Designing a minibinder against a Paenibacillus GIY-YIG nuclease family protein

The binder covers a surface of this Paenibacillus GIY-YIG nuclease family protein where helices and loops mix exposed hydrophobic side chains with charged ones. It is a 64-residue minibinder that lays two helices across the site. Nothing here is measured in a lab: the structures are computed, and so is the effect of every mutation.

Target sequence: MDKERKKALAAEYVLSERPAGVFRLVHVESGKSFVGTAPDVNAMKNRLLFQLKMGSNWIKPLQNDWNEYGEDAFRYEVLELFTPPEDGMYNLKKELERMEFEWLERLQPYGDKGYNKPPHDS

Starting binder sequence: RKLNIEELEEAVEQAGEFFQESKRNFIESRRKGDYQYAEVFEDQMIDDFENLLMFMNKLYEALQ

Predicted structure:
């Protein structure tokens, strides 16, 4: 799929009423990020930014960096959107968990690289 | 940081709008029989309600 077709599909999906998917919030200068999922990534952006502005975000290291560096130091990005299969046979919560796991493996947003809690050793 | 009364009033209003949005999404998903989305929007609705309650309590305390 060429680049322009990918952009058109992404724009159409983002304009849908409920684009579920994976997002990140990045402290641009350090590259530290927080990765999460939402049933609506556009709505989640609004909630996350609101919480940080009001000082009420539950992730203390993220809240601390937000307070120190300010809103302009951060960028919210949609990493991947969930595409429902045509047959309707899926479990959205499990699909979002799978997508999140794959992005966590790729980005490793822990410690000096981010704000996510490291996984437990198995 | 400590929010003044005007900021708390704005926070209550915005948190209330978030709660109504997720509640509508939850109800709509159930009505359509889209129970997969209903589950995730129910979780969002509960979180939004908890945030609304938190700001309402802060506003109540600030008005005492």
């Amino acid at each position: 799929m060429d680049k322009e077709r990918k952009k058109a599909l992404a724009a159409e999906y983002v304009l849908s009423e409920r684009p579920a998917g994976v997002f990140r919030l990045v402290h641009v200068e350090s590259g530290k990020s927080f990765v999460g999922t939402a049933p609506d990534v556009n709505a989640m952006k609004n909630r996350l930014l609101f919480q940080l502005k009001m000082g009420s975000n539950w992730i203390k290291p993220l809240q601390n960096d937000w307070n120190e560096y300010g809103e302009d130091a951060f960028r919210y990005e949609v990493l991947e959107l969930f595409t429902p299969p045509e047959d309707g046979m899926y479990n959205l919560k499990k699909e979002l968990e799978r997508m999140e796991f794959e992005w966590l493996e790729r980005l490793q947003p822990y410690g000096d690289k981010g704000y996510n809690k490291p996984p437990h050793d198995s | 940081r400590k929010l003044n009364i005007e900021e708390l009033e704005e926070a209550v209003e915005q948190a209330g709008e978030f709660f109504q949005e997720s509640k509508r999404n939850f109800i709509e998903s159930r009505r359509k029989g889209d129970y997969q989305y209903a589950e995730v929007f129910e979780d969002q609705m509960i979180d939004d309600f908890e945030n609304l309650l938190m700001f309402m309590n802060k506003l109540y305390e600030a008005l005492q």

At one end of the site, binder A11, Q14, F18 and F55 gather around target F50. In the middle, binder E21 and D48 form salt bridges with target R47. At the other end, binder Q36, Y37, V40 and F41 cover a patch that includes target R18, P39, Y90 and L92. Each trial mutates the working design, meaning the best so far, and is compared with it.

Trial 1. Checked in silico, E21I looks like a downgrade in binding. Binder E21, on the first helix, forms a salt bridge with target R47, and isoleucine offers neither charge nor hydrogen bonding in its place. The mutant cannot be placed reliably on the target, so the lost charge pair is a likely cause, though only an inferred one.

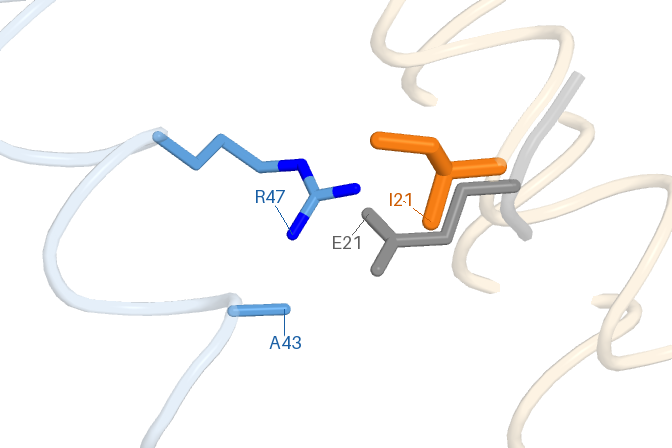
Binder mutation E21I near target A43 and R47, with the old side chain gray, the new one orange and target residues blue. The close-ups each come from a single predicted structure, whose polar contacts are dashed; the discussion ignores those that don't recur across predictions.

Trial 2. Versus the working design, S22E/S29E is predicted to bind far worse. Both serines lie on the first helix, where S22 grazes target R47 and S29 hydrogen bonds to target R18. Glutamates near arginines sound attractive, but they also need more room than serines. No dependable model of the complex emerges, and this trial cannot divide the blame.

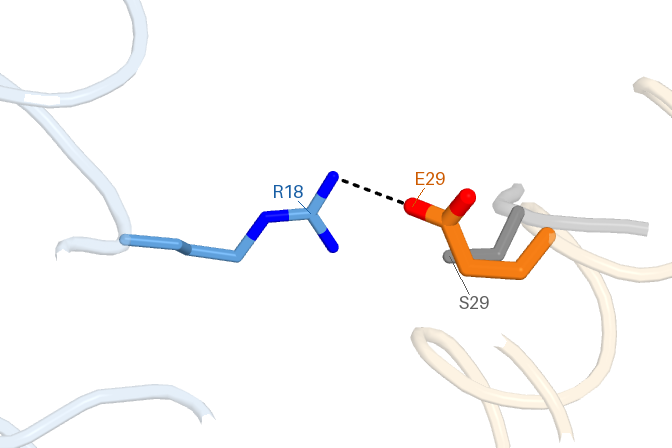
Binder mutation S29E beside target R18.

Trial 3. With F55L, binding is expected to stay about level with the working design. F55, on the second helix, rests against target F50 and M54; leucine keeps F50 and trades M54 for S56. Elsewhere, binder A15 and N51 gain contacts, while binder S29 and D34 lose their bonds to target R18. An aromatic ring appears dispensable here, but without a gain the mutation is not kept.

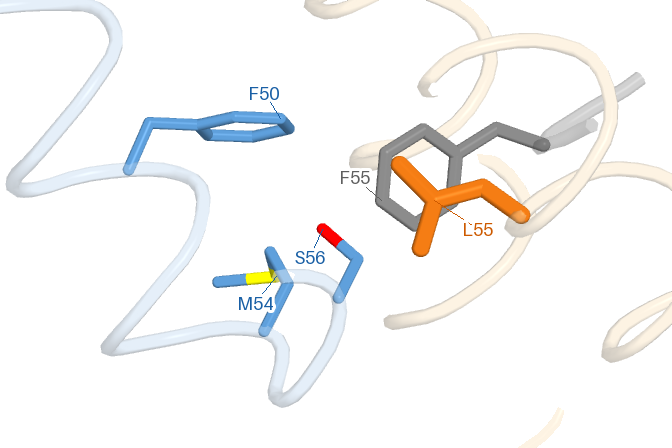
Binder mutation F55L with target F50, M54 and S56.

Trial 4. With S22E alone in place, the binder is predicted to hold the target far more loosely. The serine's light touch on target R47 gives way to a complex too uncertain to read. This mutation is enough to produce a loss like that of trial 2, leaving the effect of S29E unknown. A long acidic side chain may crowd the spot where binder E21 and D48 already engage R47.

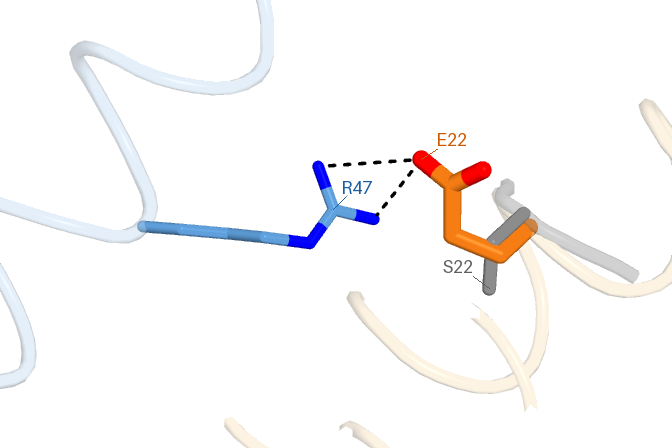
Binder mutation S22E beside target R47.

Trial 5. Predicted affinity after K32S/V40I is reduced. Serine removes a positive charge from the first helix near target R18 and makes no lasting contact itself. On the second helix, isoleucine meets the same target residues as valine: P39, L92 and K93. Binder S29 and D34 lose their bonds to R18, and binder F41 leaves target D40. Since trial 3 sheds those R18 bonds without cost, the contacts do not clearly explain the decline.

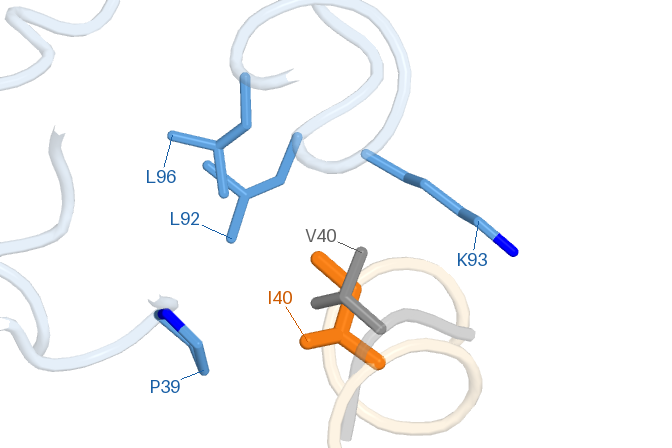
Binder mutation V40I among target P39, L92, K93 and L96.

Trial 6. Against the working design, A15E/F55Y roughly ties on predicted affinity. Position 15, on the first helix, only brushes target F50 as either alanine or glutamate. Tyrosine gives up the packing of F55 against target F50 and M54, merely skimming M54 and S56. A new salt bridge from binder E10 to target K53 may compensate. Neither mutation is carried forward.

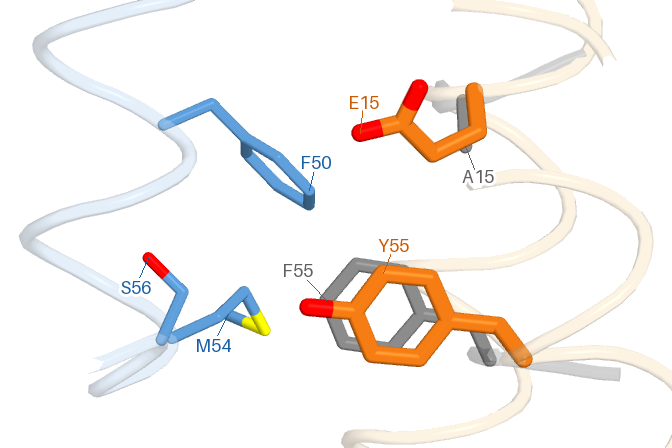
Binder mutations F55Y and A15E near target F50, M54 and S56.

Trial 7. In silico, A11Y/E21D looks like a major downgrade. Binder A11 sits against target F50, where a tyrosine may not fit. Aspartate keeps the charge of E21 but has less reach toward target R47. Either could be responsible, and the predicted arrangement is too unsure to show what the new side chains do.

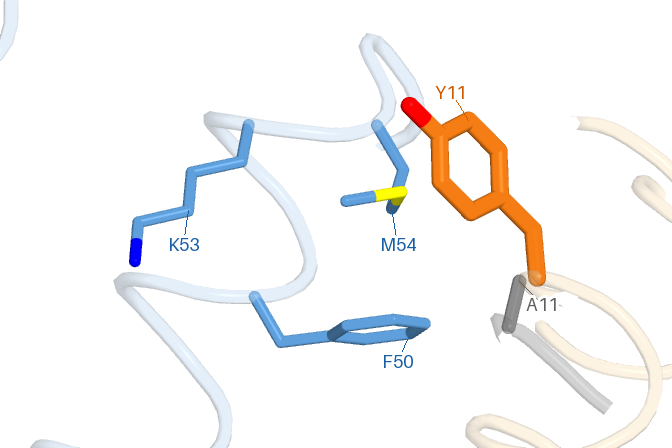
Binder mutation A11Y near target F50, K53 and M54.

Trial 8. E21K is predicted to bind worse than the working design. The salt bridge to target R47 disappears, and the lysine makes only glancing contact with target A43. Binder A15 settles against target F50, but the backbone of binder F18 loses its hydrogen bond to R47. As with isoleucine, removing the acid seems to be the problem, and lysine also brings a like charge toward the arginine.

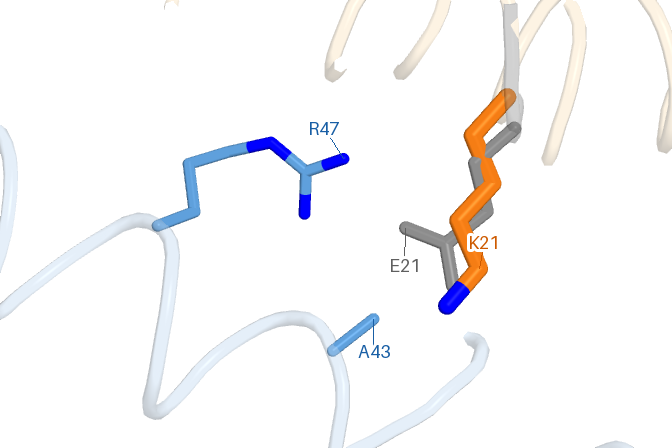
Binder mutation E21K with target A43 and R47.

Trial 9. With E28G/E61I, binding is expected to increase. Binder E28, on the first helix, lies close to target E17, and glycine removes that pairing of negative charges. Position 61, on the second helix, has no persistent target contact before or after. Relief of repulsion is a plausible explanation, although neither mutation is tested alone. Binder S29 loses its hydrogen bond to target R18 despite the gain. Both mutations enter the working design.

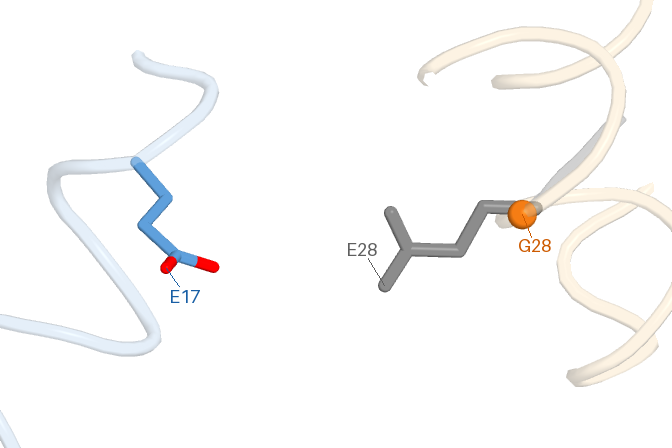
Binder mutation E28G near target E17.

Trial 10. Once Q14Y/D43I is introduced, the modelled binder holds the target much more loosely. Tyrosine on the first helix lies against target F50, as the glutamine does. On the second helix, D43 forms a salt bridge with target K93, which isoleucine hardly reaches. Binder E10 gains contact with target M54. The lost charge pair is the most visible suspect, but the tyrosine may contribute.

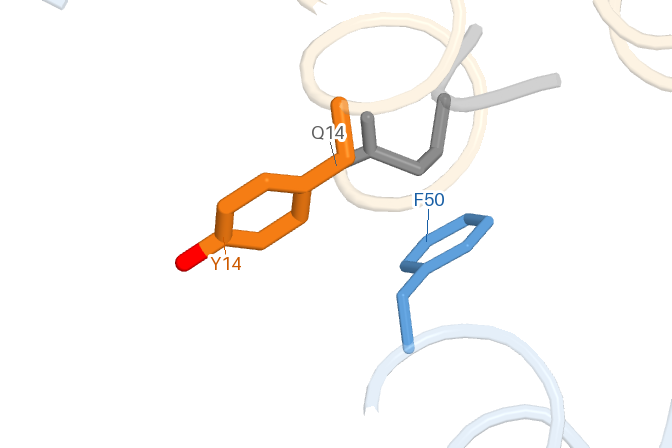
Binder mutation Q14Y against target F50.

Trial 11. Predicted affinity after F41W is improved. In the working design, F41 on the second helix leans on target R18 and P39; tryptophan keeps P39 and exchanges R18 for D40. Aromatic rings pack well against proline, and the broader indole probably covers this target loop more fully. The gain belongs to this mutation alone, and W41 joins the working design.

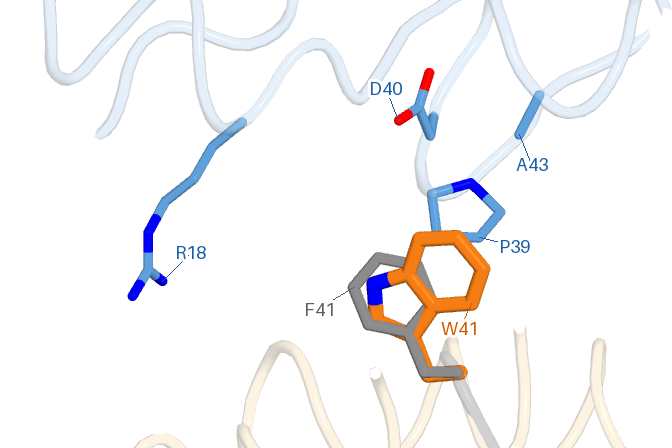
Binder mutation F41W with target R18, P39, D40 and A43.

Trial 12. Against the working design, E21Q loses on predicted affinity. Glutamine has nearly the shape of glutamate and still hydrogen bonds to target R47, but it cannot form the salt bridge. Binder Y37 also loses contact with target R18. Together with the isoleucine and lysine results, this suggests that the negative charge itself matters at position 21.

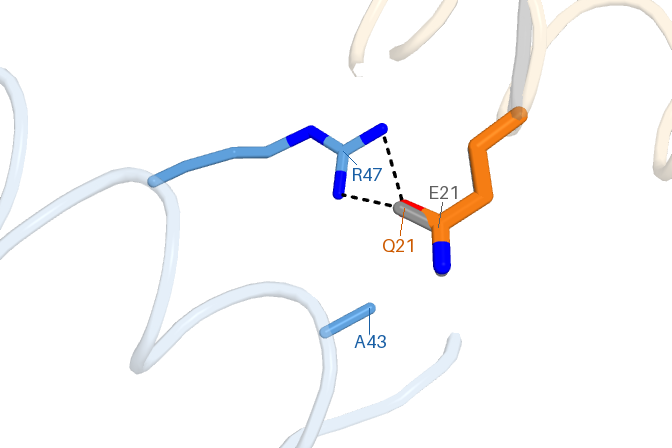
Binder mutation E21Q near target A43 and R47, with the old binder laid onto the new pose.

Trial 13. Checked computationally, F18E/E21W looks like a severe downgrade. Binder F18, on the first helix, nestles against target N46, R47 and F50, with E21 pairing with R47 alongside. The mutations put a charge where the ring was and a bulky ring where the charge was. No trustworthy pose results, so their separate effects cannot be read.

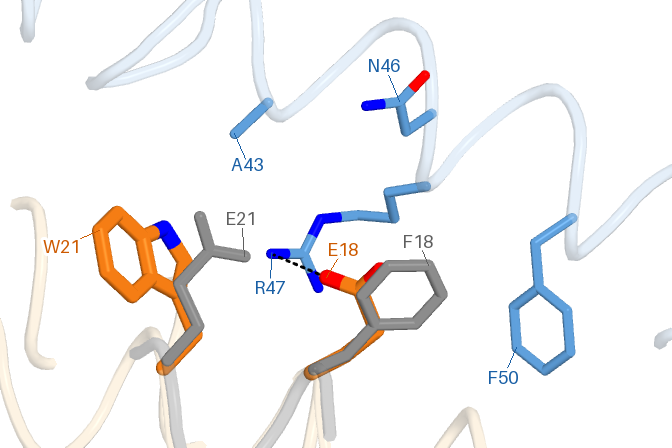
Binder mutations F18E and E21W near target A43, N46, R47 and F50.

Trial 14. Versus the working design, A15V/D48E is predicted to bind far worse. Valine makes fuller contact with target F50 than alanine. On the second helix, glutamate keeps the salt bridge of D48 to target R47 but not its packing. Binder E10, S22 and N25 gain contacts, while binder D34 and Y37 leave target R18 and binder A11 leaves target M54. The larger side chains may shift the binder's seating, but the contacts do not identify which is responsible.

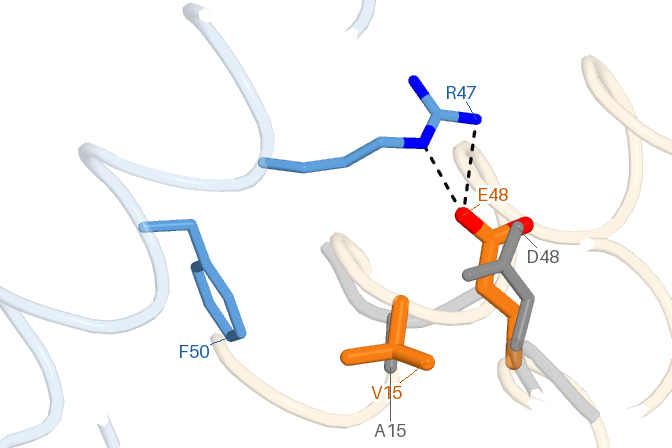
Binder mutations D48E and A15V with target R47 and F50, the old binder laid onto the new pose.

Trial 15. With F18Q, binding is expected to fall sharply. Glutamine retains the backbone hydrogen bond and side-chain contact with target R47, but loses target N46 and F50. Binder A15 moves against F50, and binder E21 comes close to the like charge of target D40. This single mutation suggests that the phenyl ring is an anchor that a flexible polar side chain cannot replace.

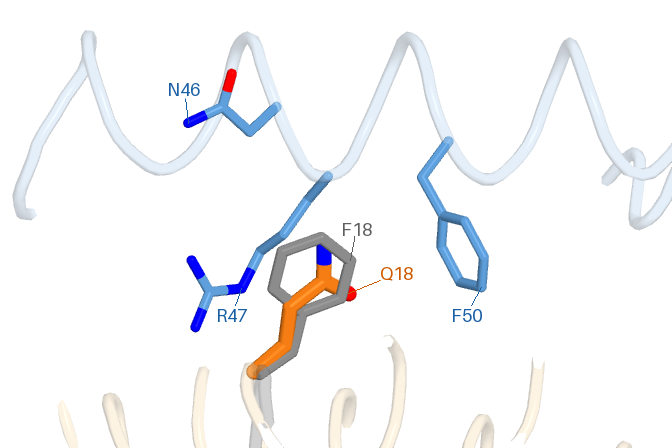
Binder mutation F18Q with target N46, R47 and F50.

Trial 16. With Q36N/Y37F in place, the binder is predicted to hold the target about as before. On the second helix, asparagine preserves the hydrogen bonds of Q36 to the backbone of target Y90 and L92, while its packing shifts from Y90 and N91 to Y90 and L92. Phenylalanine keeps the contacts of Y37 with target R18 and L92 and adds A20. The amide and ring apparently suffice, and the working design is unchanged.

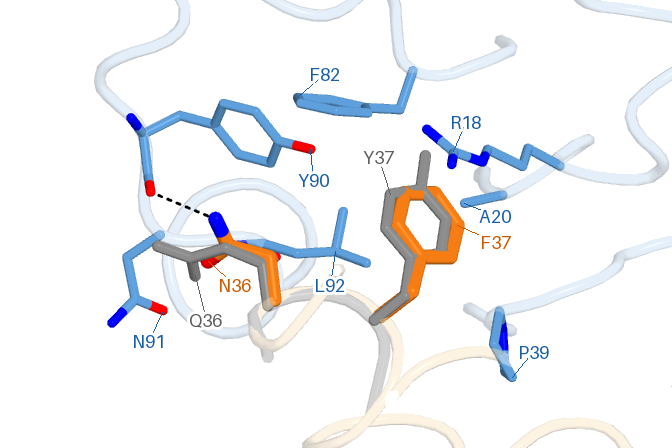
Binder mutations Y37F and Q36N near target R18, A20, P39, Y90, N91 and L92.

Trial 17. Predicted affinity after S29Y/F55W is improved. S29 has no stable target contact in the working design, whereas tyrosine lies against target R18 and hydrogen bonds to the backbone of target E17. Tryptophan keeps the contacts of F55 with target F50 and M54 and extends to S56. Binder Y37 gains target Y90, while binder A11 and D48 lose packing against target M54 and R47, respectively. Either larger ring could supply the gain, and both are kept.

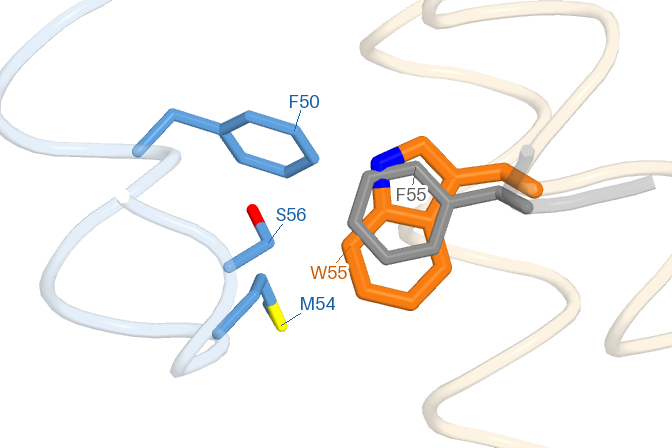
Binder mutation F55W with target F50, M54 and S56.

The best design overall is E28G/S29Y/F41W/F55W/E61I. It is predicted to bind far better than the starting design, and its interface is modelled with confidence.

Final binder sequence: RKLNIEELEEAVEQAGEFFQESKRNFIGYRRKGDYQYAEVWEDQMIDDFENLLMWMNKLYIALQ

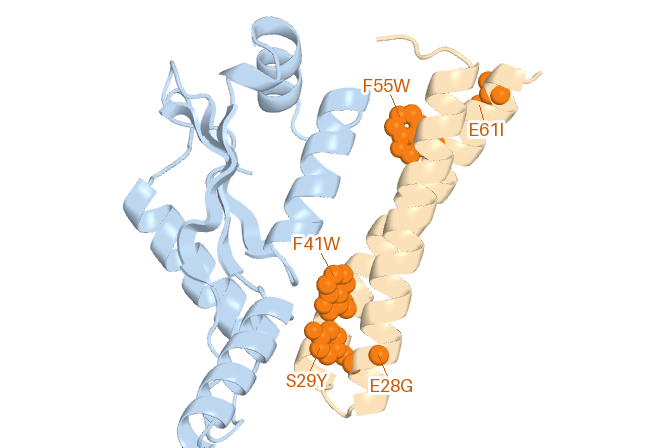
The final complex, with the target pale blue, the binder pale orange and side chains that differ from the start as orange spheres.

The predictions favor a binder anchored on target R47 and F50. The clearest requirements are phenylalanine at binder position 18, spanning both, and glutamate at 21, pairing with R47. Tryptophan at 41, over target P39 and D40, is the one improvement traced to a single mutation. Position 55 suits a hydrophobic side chain near target F50 and M54, and position 29 accommodates tyrosine against target R18, though W55 and Y29 are supported only as a pair. An amide at 36 and an aromatic ring at 37 serve the region around target Y90 and L92.

The predictions argue against neutralizing or reversing the charge of binder E21, making position 18 polar, or replacing S22 with glutamate. On weaker evidence from paired mutations, they favor keeping binder D43 opposite target K93 and binder D48 opposite target R47, retaining binder A11, Q14 and V40, avoiding valine at 15, and leaving no acid at 28 beside target E17.